# A minibinder for the N-terminal region of Hydrogenimonas RecO

Target, RecO N-terminal region: MQGYILNVKKAKNEDTIVSILTKERLEVLYRFYGARHPIVTTGFKVDFEIEKDSIQFLPKLRNVIHLGFPWLKETNRLTIWQHFITLLYDHLKDVEIPGNFYFDILEHSANIWHLQNPMRTAVESYLSILEHEGRLHKPDSCFICSKALQENIALIRAFLPAHPNCVIARSYPKDQIKVLMETQKTILLDNKEVEGLWLTLLEGM

Starting binder, 73 residues: SVNINIKDPKIRKKAKELLKKAEKGEKEMYKLLNKFLKEGDVLTDKQIKELRKAFRKLMVKKFRFLRIYRKGQ

A model of the two together, with the target as the first chain:
């Protein structure tokens, strides 16, 4: 089966506990001597097998094969990918069966990660997650004071819209954010504005 | 879509002209945006630059309308 490694935790001795997002499930697996081998790294896509043992507390991770991407050797792209994966893990870690959507987002995102600024793909993928979760809202009223928004809006965690005076956050033209929310694409934003959205995303999903 | 609450007929006429230009510019920007979104999931730097140019022109048209609208209040 195939999945994305979302998290690797150190266990007793040199063992590791590995969380892998598959098409259907977030699998939590035990790997004996896992710290000895770098093939099990956060953000890697792997083919693997699960060995269930009725005596064992966790099922075992076996026969791991790394399914590489052309951009893995580009340090900047890999670093941003691993940050995005960590954010997703923190969001999903208590959900055993998140459904197909999150695996499908990672499949799409990984296949295009080299084609543009990776912060653009991360932000756009997060907007798709927000829509899937019913958390993507029109920028009509301020989250803080509930009053109507004007021509400039601030975005806080979860891209919630607010008056620039109600929060300490980066601000954007309202019409620019309307297009962002409507299309889930960063096509009206420059790289500096995209970096601002990325920094907001780093606060948490 | 066309009733602008402004007493001065000269200012009202100017506001109507500016609103029509802004609405036309908005339609043109969304047409270009939808065209580029059909061409692929990832836009080129040239496509982004072209969209941002159209967006900036639209923002100028909206600003000119709002300024005249406020003058008529």
């Amino acid at each position: 089966m195939q999945g994305y490694i979302l998290n690797v935790k150190k266990a007793k001795n040199e063992d590791t506990i590995v969380s892998i997002l598959t098409k259907e499930r977030l699998e939590v697996l035990y790997r004996f001597y896992g710290a000895r081998h770098p093939i099990v790294t956060t953000g890697f896509k792997v083919d693997f097998e699960i060995e269930k043992d009725s005596i064992q507390f966790l099922p075992k991770l076996r026969n791991v094969i790394h399914l590489g991407f052309p951009w893995l050797k580009e340090t900047n792209r890999l670093t941003i990918w691993q940050h995005f994966i960590t954010l997703l893990y923190d969001h999903l870690k208590d959900v055993e069966i998140p459904g197909n959507f999150y695996f499908d987002i990672l499949e799409h995102s990984a296949n295009i990660w080299h084609l543009q600024n990776p912060m653009r793909t991360a932000v756009e993928s997060y907007l798709s997650i927000l829509e899937h979760e019913g958390r993507l809202h029109k920028p009509d009223s301020c989250f803080i004071c509930s009053k109507a928004l004007q021509e400039n809006i601030a975005l806080i965690r979860a891209f919630l819209p607010a008056h620039p005076n109600c929060v300490i956050a980066r601000s954007y033209p309202k019409d620019q954010i309307k297009v962002l929310m409507e299309t889930q694409k960063t096509i009206l934003l420059d790289n500096k504005e995209v970096e601002g959205l990325w920094l907001t995303l780093l606060e948490g999903m | 879509s066309v009733n602008i609450n402004i007493k001065d007929p000269k200012i009202r006429k100017k506001a109507k002209e500016l609103l029509k230009k802004a609405e036309k510019g908005e339609k043109e920007m969304y047409k270009l945006l939808n065209k580029f979104l059909k061409e692929g999931d990832v836009l080129t730097d040239k496509q982004i630059k072209e969209l941002r140019k159209a967006f900036r022109k639209l923002m100028v048209k909206k600003f000119r309308f709002l300024r005249i609208y406020r003058k008529g209040q």

The binder meets the target with two helices and their connecting loop. Helix 1 lies against target V179, T183 and I187, and the loop reaches H108, I112, L115 and Q116. Helix 2 covers I187 and L188 and faces the acidic D175, D190 and E193. Residues numbered above 100 here always belong to the target, and the rest to the binder.

All structures and binding effects described are computed predictions, not laboratory measurements. Each variant is made from the current lead, initially the starting binder, and compared with it.

Variant 1. D41Q changes a loop aspartate that rests against target H108 and hydrogen-bonds through its backbone to K185. The variant is predicted to bind less avidly than the current lead and is set aside. It has no reliable modelled placement, but a short, acidic side chain may suit the neighboring histidine and lysine better than a longer, neutral one.

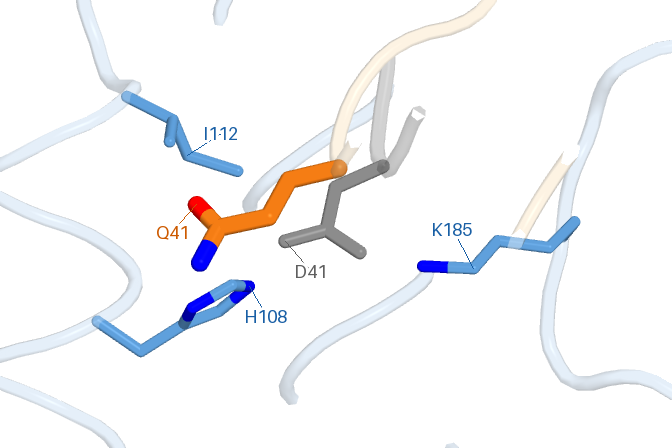
D41Q near target H108, I112 and K185, with the old side chain gray, the new one orange and target residues blue. Only one of the repeated predictions is pictured each time, with dashes for its possible hydrogen bonds; the text follows the consensus of the predictions, so the two can differ.

Variant 2. R52E reverses the charge of a helix 2 arginine that forms salt bridges with target D190 and E193, lies along L188 and L189, and hydrogen-bonds to the L188 backbone. The predicted effect on binding is detrimental, and the mutation is dropped. The binding geometry becomes uncertain, plausibly because glutamate is repelled by the two target carboxylates.

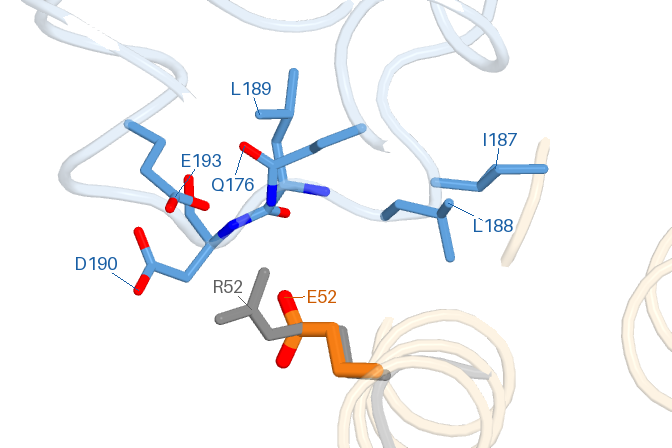
R52E, superimposed on the lead's pose, near target L188, D190 and E193.

Variant 3. Y30Q replaces a helix 1 tyrosine that leans on target V179 and hydrogen-bonds to E182. Calculations indicate that it strongly disfavors complex formation, so tyrosine stays. No dependable pose emerges. Glutamine can donate a hydrogen bond, but probably lacks the reach and broad ring surface needed to engage both partners.

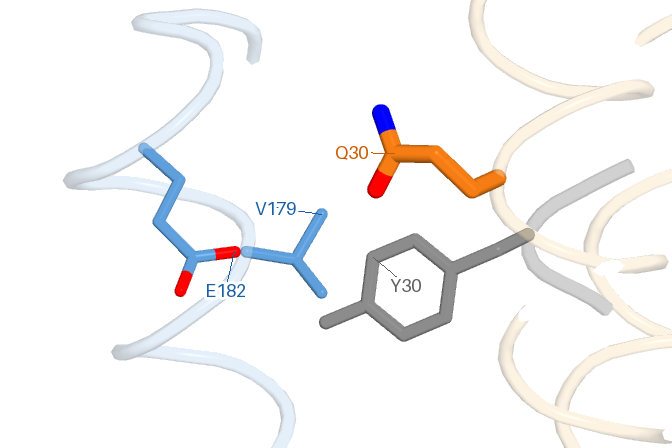
Y30Q beside target V179 and E182.

Variant 4. I48V removes a methyl group from a helix 2 residue that only grazes target R120, I187 and L189. In this binder, it is predicted to boost binding, and the variant becomes the current lead. V48 settles against I187, as does binder F36, while binder L43 gains contact with T186 and a backbone hydrogen bond to Q116. The smaller side chain seems to let its neighbors close around the target.

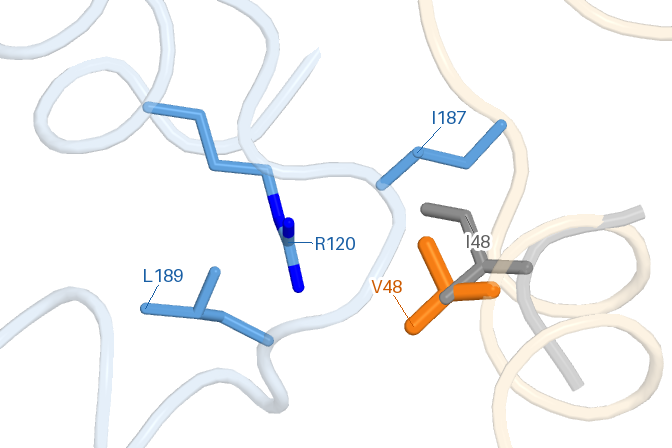
I48V among target R120, I187 and L189.

Variant 5. L33M alters a helix 1 leucine in contact with target V179 and I187. The variant is expected to bind less avidly than the current lead and is not kept. Methionine adds T183 to those partners, but binder L37 loses T183, F36 loses I187, and L43 loses its bond to Q116. Binder R52 gains backbone hydrogen bonds yet approaches the like-charged R120. The longer chain apparently disturbs the surrounding fit.

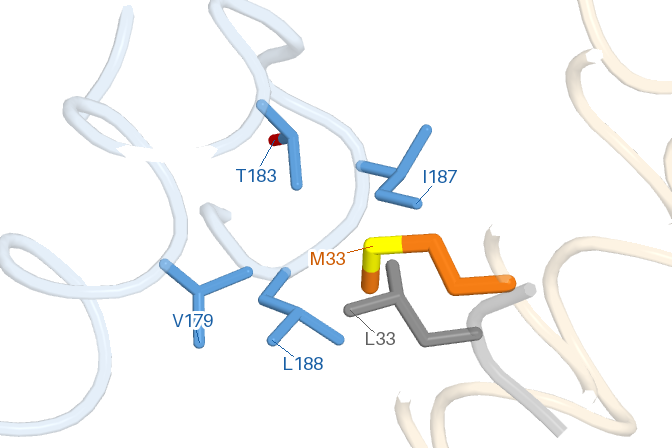
L33M with target V179, T183, I187 and L188.

Variant 6. L66F enlarges a helix 2 leucine that just brushes target E151. The computed effect on binding is neutral, and leucine is retained. The ring makes equally little contact, and binder R70 loses a salt bridge to E151. Both this position and that ion pair appear peripheral.

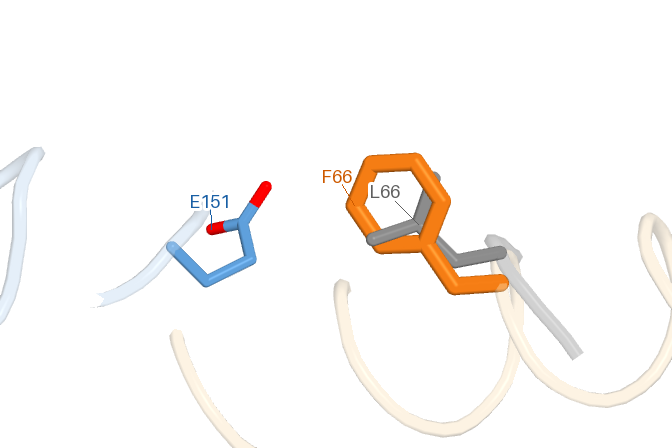
L66F near target E151.

Variant 7. L37R puts a charge in place of a helix 1 leucine lying against target T183 and K185. Calculations indicate that it strongly disfavors complex formation, and it is discarded. The binder adopts a different pose, in which R37 has no persistent partner. Burying arginine beside a lysine would probably incur both desolvation and repulsion.

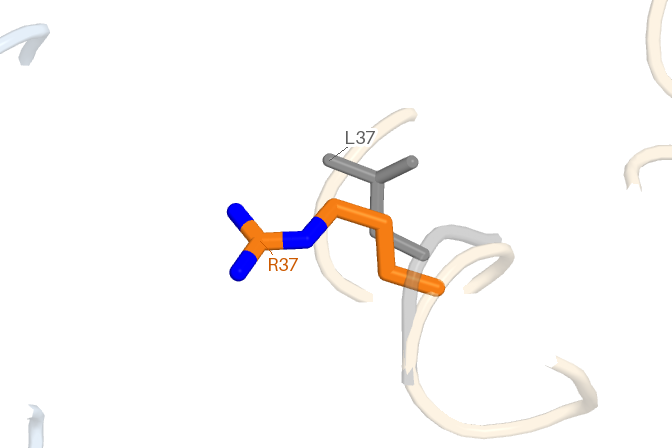
L37R, with the earlier binder superimposed on the variant's pose and no target residue near enough to draw.

Variant 8. V42Q changes the loop valine that nestles against target I112, L115 and Q116. In this binder, it is predicted to reduce binding sharply, so valine remains. The model gives no trustworthy arrangement of the complex. This largely nonpolar patch presumably suits a compact hydrocarbon better than a longer amide that must shed water to enter.

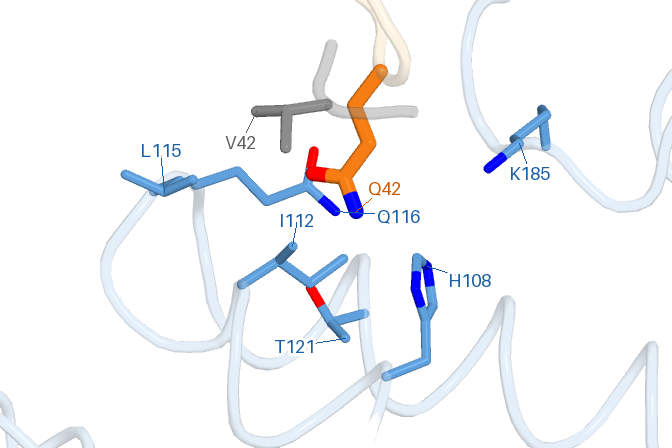
V42Q, superimposed on the lead's pose, near target I112, L115 and Q116.

Variant 9. F36Y adds a hydroxyl to the helix 1 ring that touches target I187. The variant is predicted to bind less avidly than the current lead and goes no further. Y36 keeps no consistent target contact, binder L33 loses V179, and L43 loses T186 and its bond to Q116. The hydroxyl may be hard to accommodate in this hydrophobic cluster.

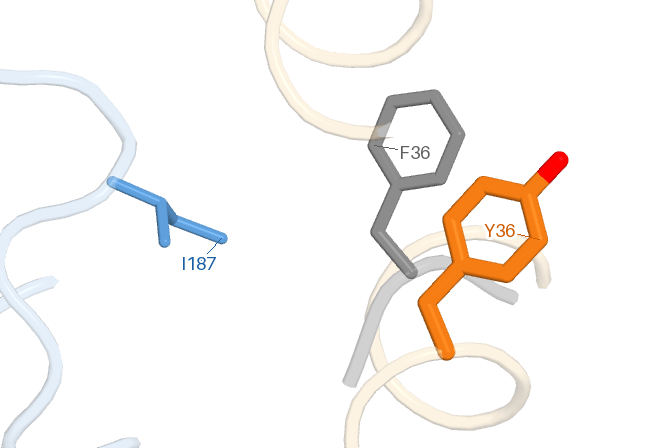
F36Y near target I187.

Variant 10. L43P replaces the loop leucine that contacts target T186 and I187 and hydrogen-bonds through its backbone to Q116. The predicted effect on binding is neutral, and the lead is unchanged. Proline holds only I187, and binder L33, F36 and L37 lose some packing. Binder D41 meanwhile reaches I112, and R52 bonds to the I187 backbone while nearing R120. These changes may offset one another, and the Q116 bond appears dispensable.

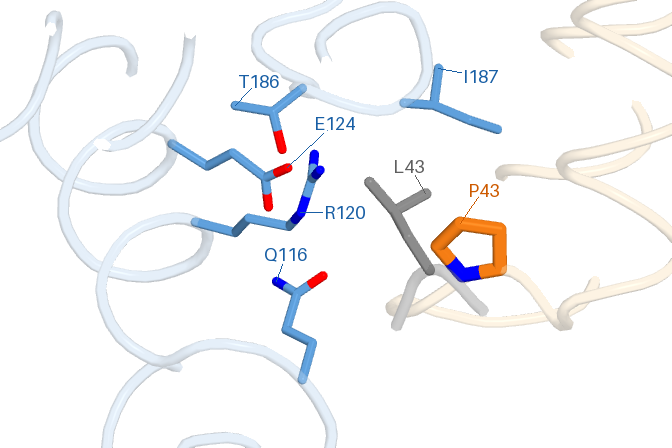
L43P with target Q116, R120, E124, T186 and I187.

Variant 11. L43Y substitutes a hydroxyl-bearing ring for the same leucine, with its contacts to target Q116, T186 and I187. Calculations indicate that it strongly favors complex formation, and this variant becomes the current lead. Y43 keeps I187, extends across R120 and E124, and hydrogen-bonds to E124. Binder Y30 gains packing on V179, and D41 trades its backbone bond to K185 for a salt bridge there and a hydrogen bond to H108. Tyrosine probably helps by reaching surface and a polar partner that neither leucine nor proline engages.

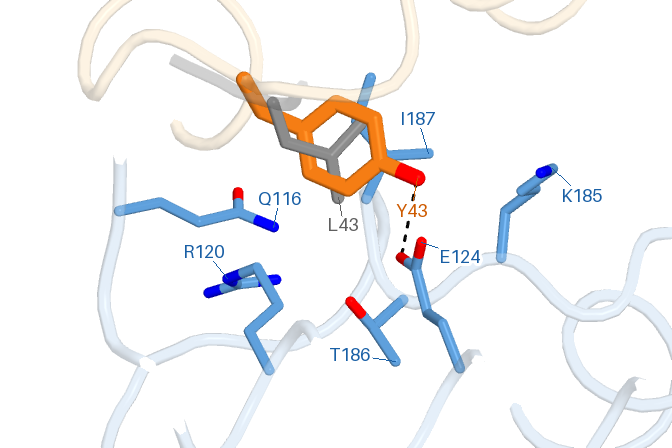
L43Y among target Q116, R120, E124, K185, T186 and I187.

Variant 12. A15L enlarges a helix 1 alanine that has no lasting contact with the target. In this binder, it is not expected to alter binding, and it is not adopted. Leucine also stays clear of the target, so its extra hydrophobic surface presumably adds nothing to the interface.

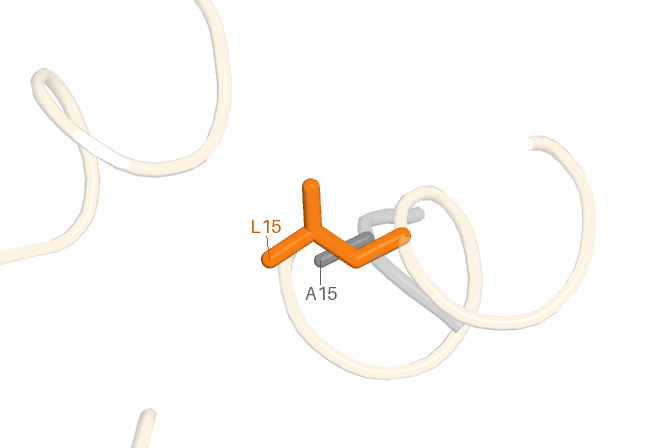
A15L, with no target residue near enough to draw.

Variant 13. K20A removes a helix 1 lysine that likewise has no regular target partner. The variant is predicted to bind about as well as the current lead, which is retained. Alanine finds no partner either, suggesting that this charge plays little part in recognition.

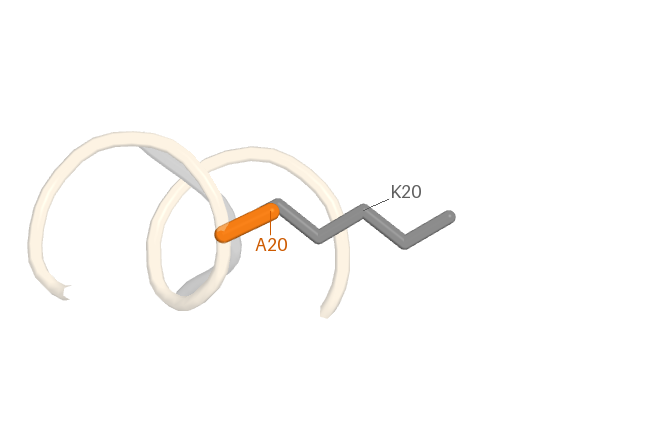
K20A, with no target residue within drawing range.

Variant 14. L58F replaces a helix 2 leucine that makes no sustained target contact. The predicted effect on binding is favorable, and the variant becomes the current lead. F58 reaches target D175, while binder K62 gains a salt bridge to E151 and F63 packs against that glutamate. The larger side chain seems to span a gap and help seat this end of the helix.

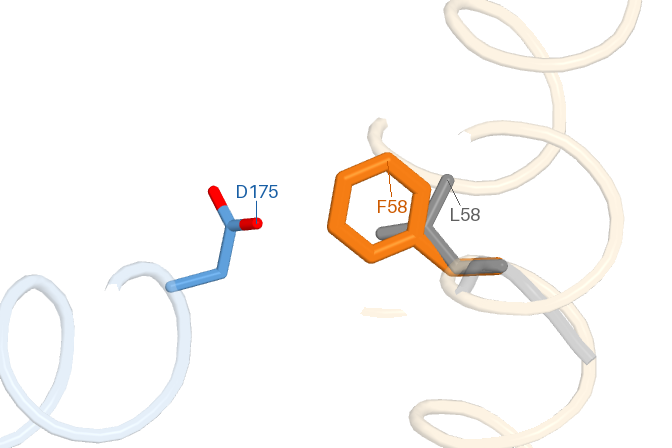
L58F beside target D175.

Variant 15. R52Q neutralizes the arginine that pairs with target D190 and E193 and bonds to the L188 backbone. Calculations indicate that it is neutral toward complex formation, and arginine stays. Glutamine preserves the backbone bond, rests on D190 and hydrogen-bonds to E193, while binder Y43 gains contact with T186. Taken with R52E, this suggests that hydrogen-bond donation can stand in for positive charge here, whereas negative charge is poorly tolerated.

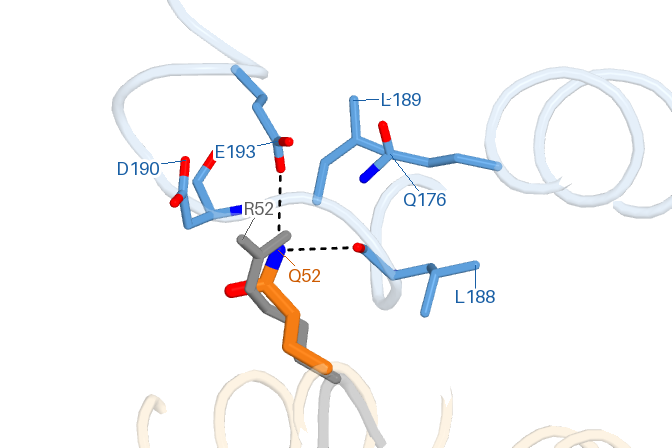
R52Q with target Q176, L188, L189, D190 and E193.

Variant 16. K62Y replaces the helix 2 lysine that lies against target D175 and forms salt bridges with both D175 and E151. In this binder, it is predicted to reduce binding, and it is not carried forward. Tyrosine only skims D175. Binder R70 picks up a salt bridge to E151, but this apparently cannot replace a flexible cation linking both acids.

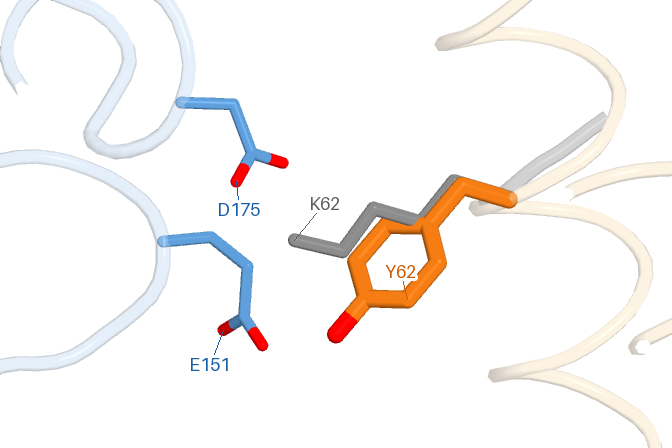
K62Y near target E151 and D175.

The best design overall is L43Y+I48V+L58F, which has a confidently modelled interface and is predicted to bind far better than the starting binder.

Final binder: SVNINIKDPKIRKKAKELLKKAEKGEKEMYKLLNKFLKEGDVYTDKQVKELRKAFRKFMVKKFRFLRIYRKGQ

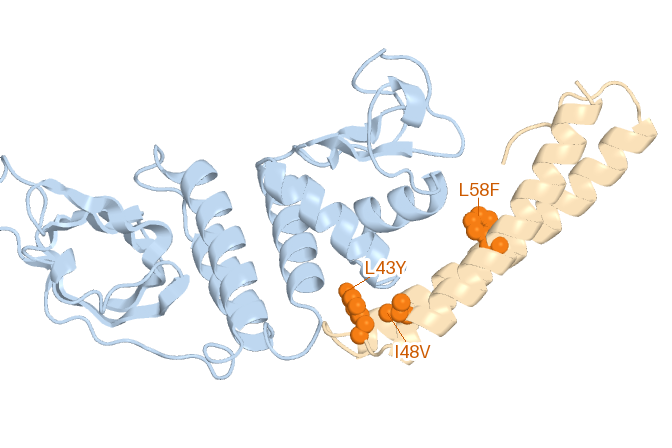
The final complex, with the target pale blue, the binder pale orange and side chains that differ from the start as orange spheres.

Against this target, the predictions favor closely fitted nonpolar packing bordered by matched polar groups. Binder F36, V48 and L51 surround target I187, with valine preferred to isoleucine at 48. Leucines at 33 and 37 cover V179, T183 and K185, and a compact V42 suits the patch at I112 and L115. Tyrosines at 30 and 43 each combine ring packing with a hydrogen bond, to E182 and E124 respectively. Aspartate is preferred to glutamine at 41, beside H108.

Along helix 2, the predictions favor phenylalanine at 58 against D175, which binder F55 and M59 also contact, and lysine at 62 between E151 and D175. Position 52 accepts arginine or glutamine as a hydrogen-bond donor. Positions 15, 20 and 66 appear tolerant of the mutations tried. The changes to avoid are negative charge at 52, polar or charged replacements at 37 and 42, loss of the ring at 30 or the cation at 62, and methionine at 33 or tyrosine at 36, where the fit appears to leave little latitude.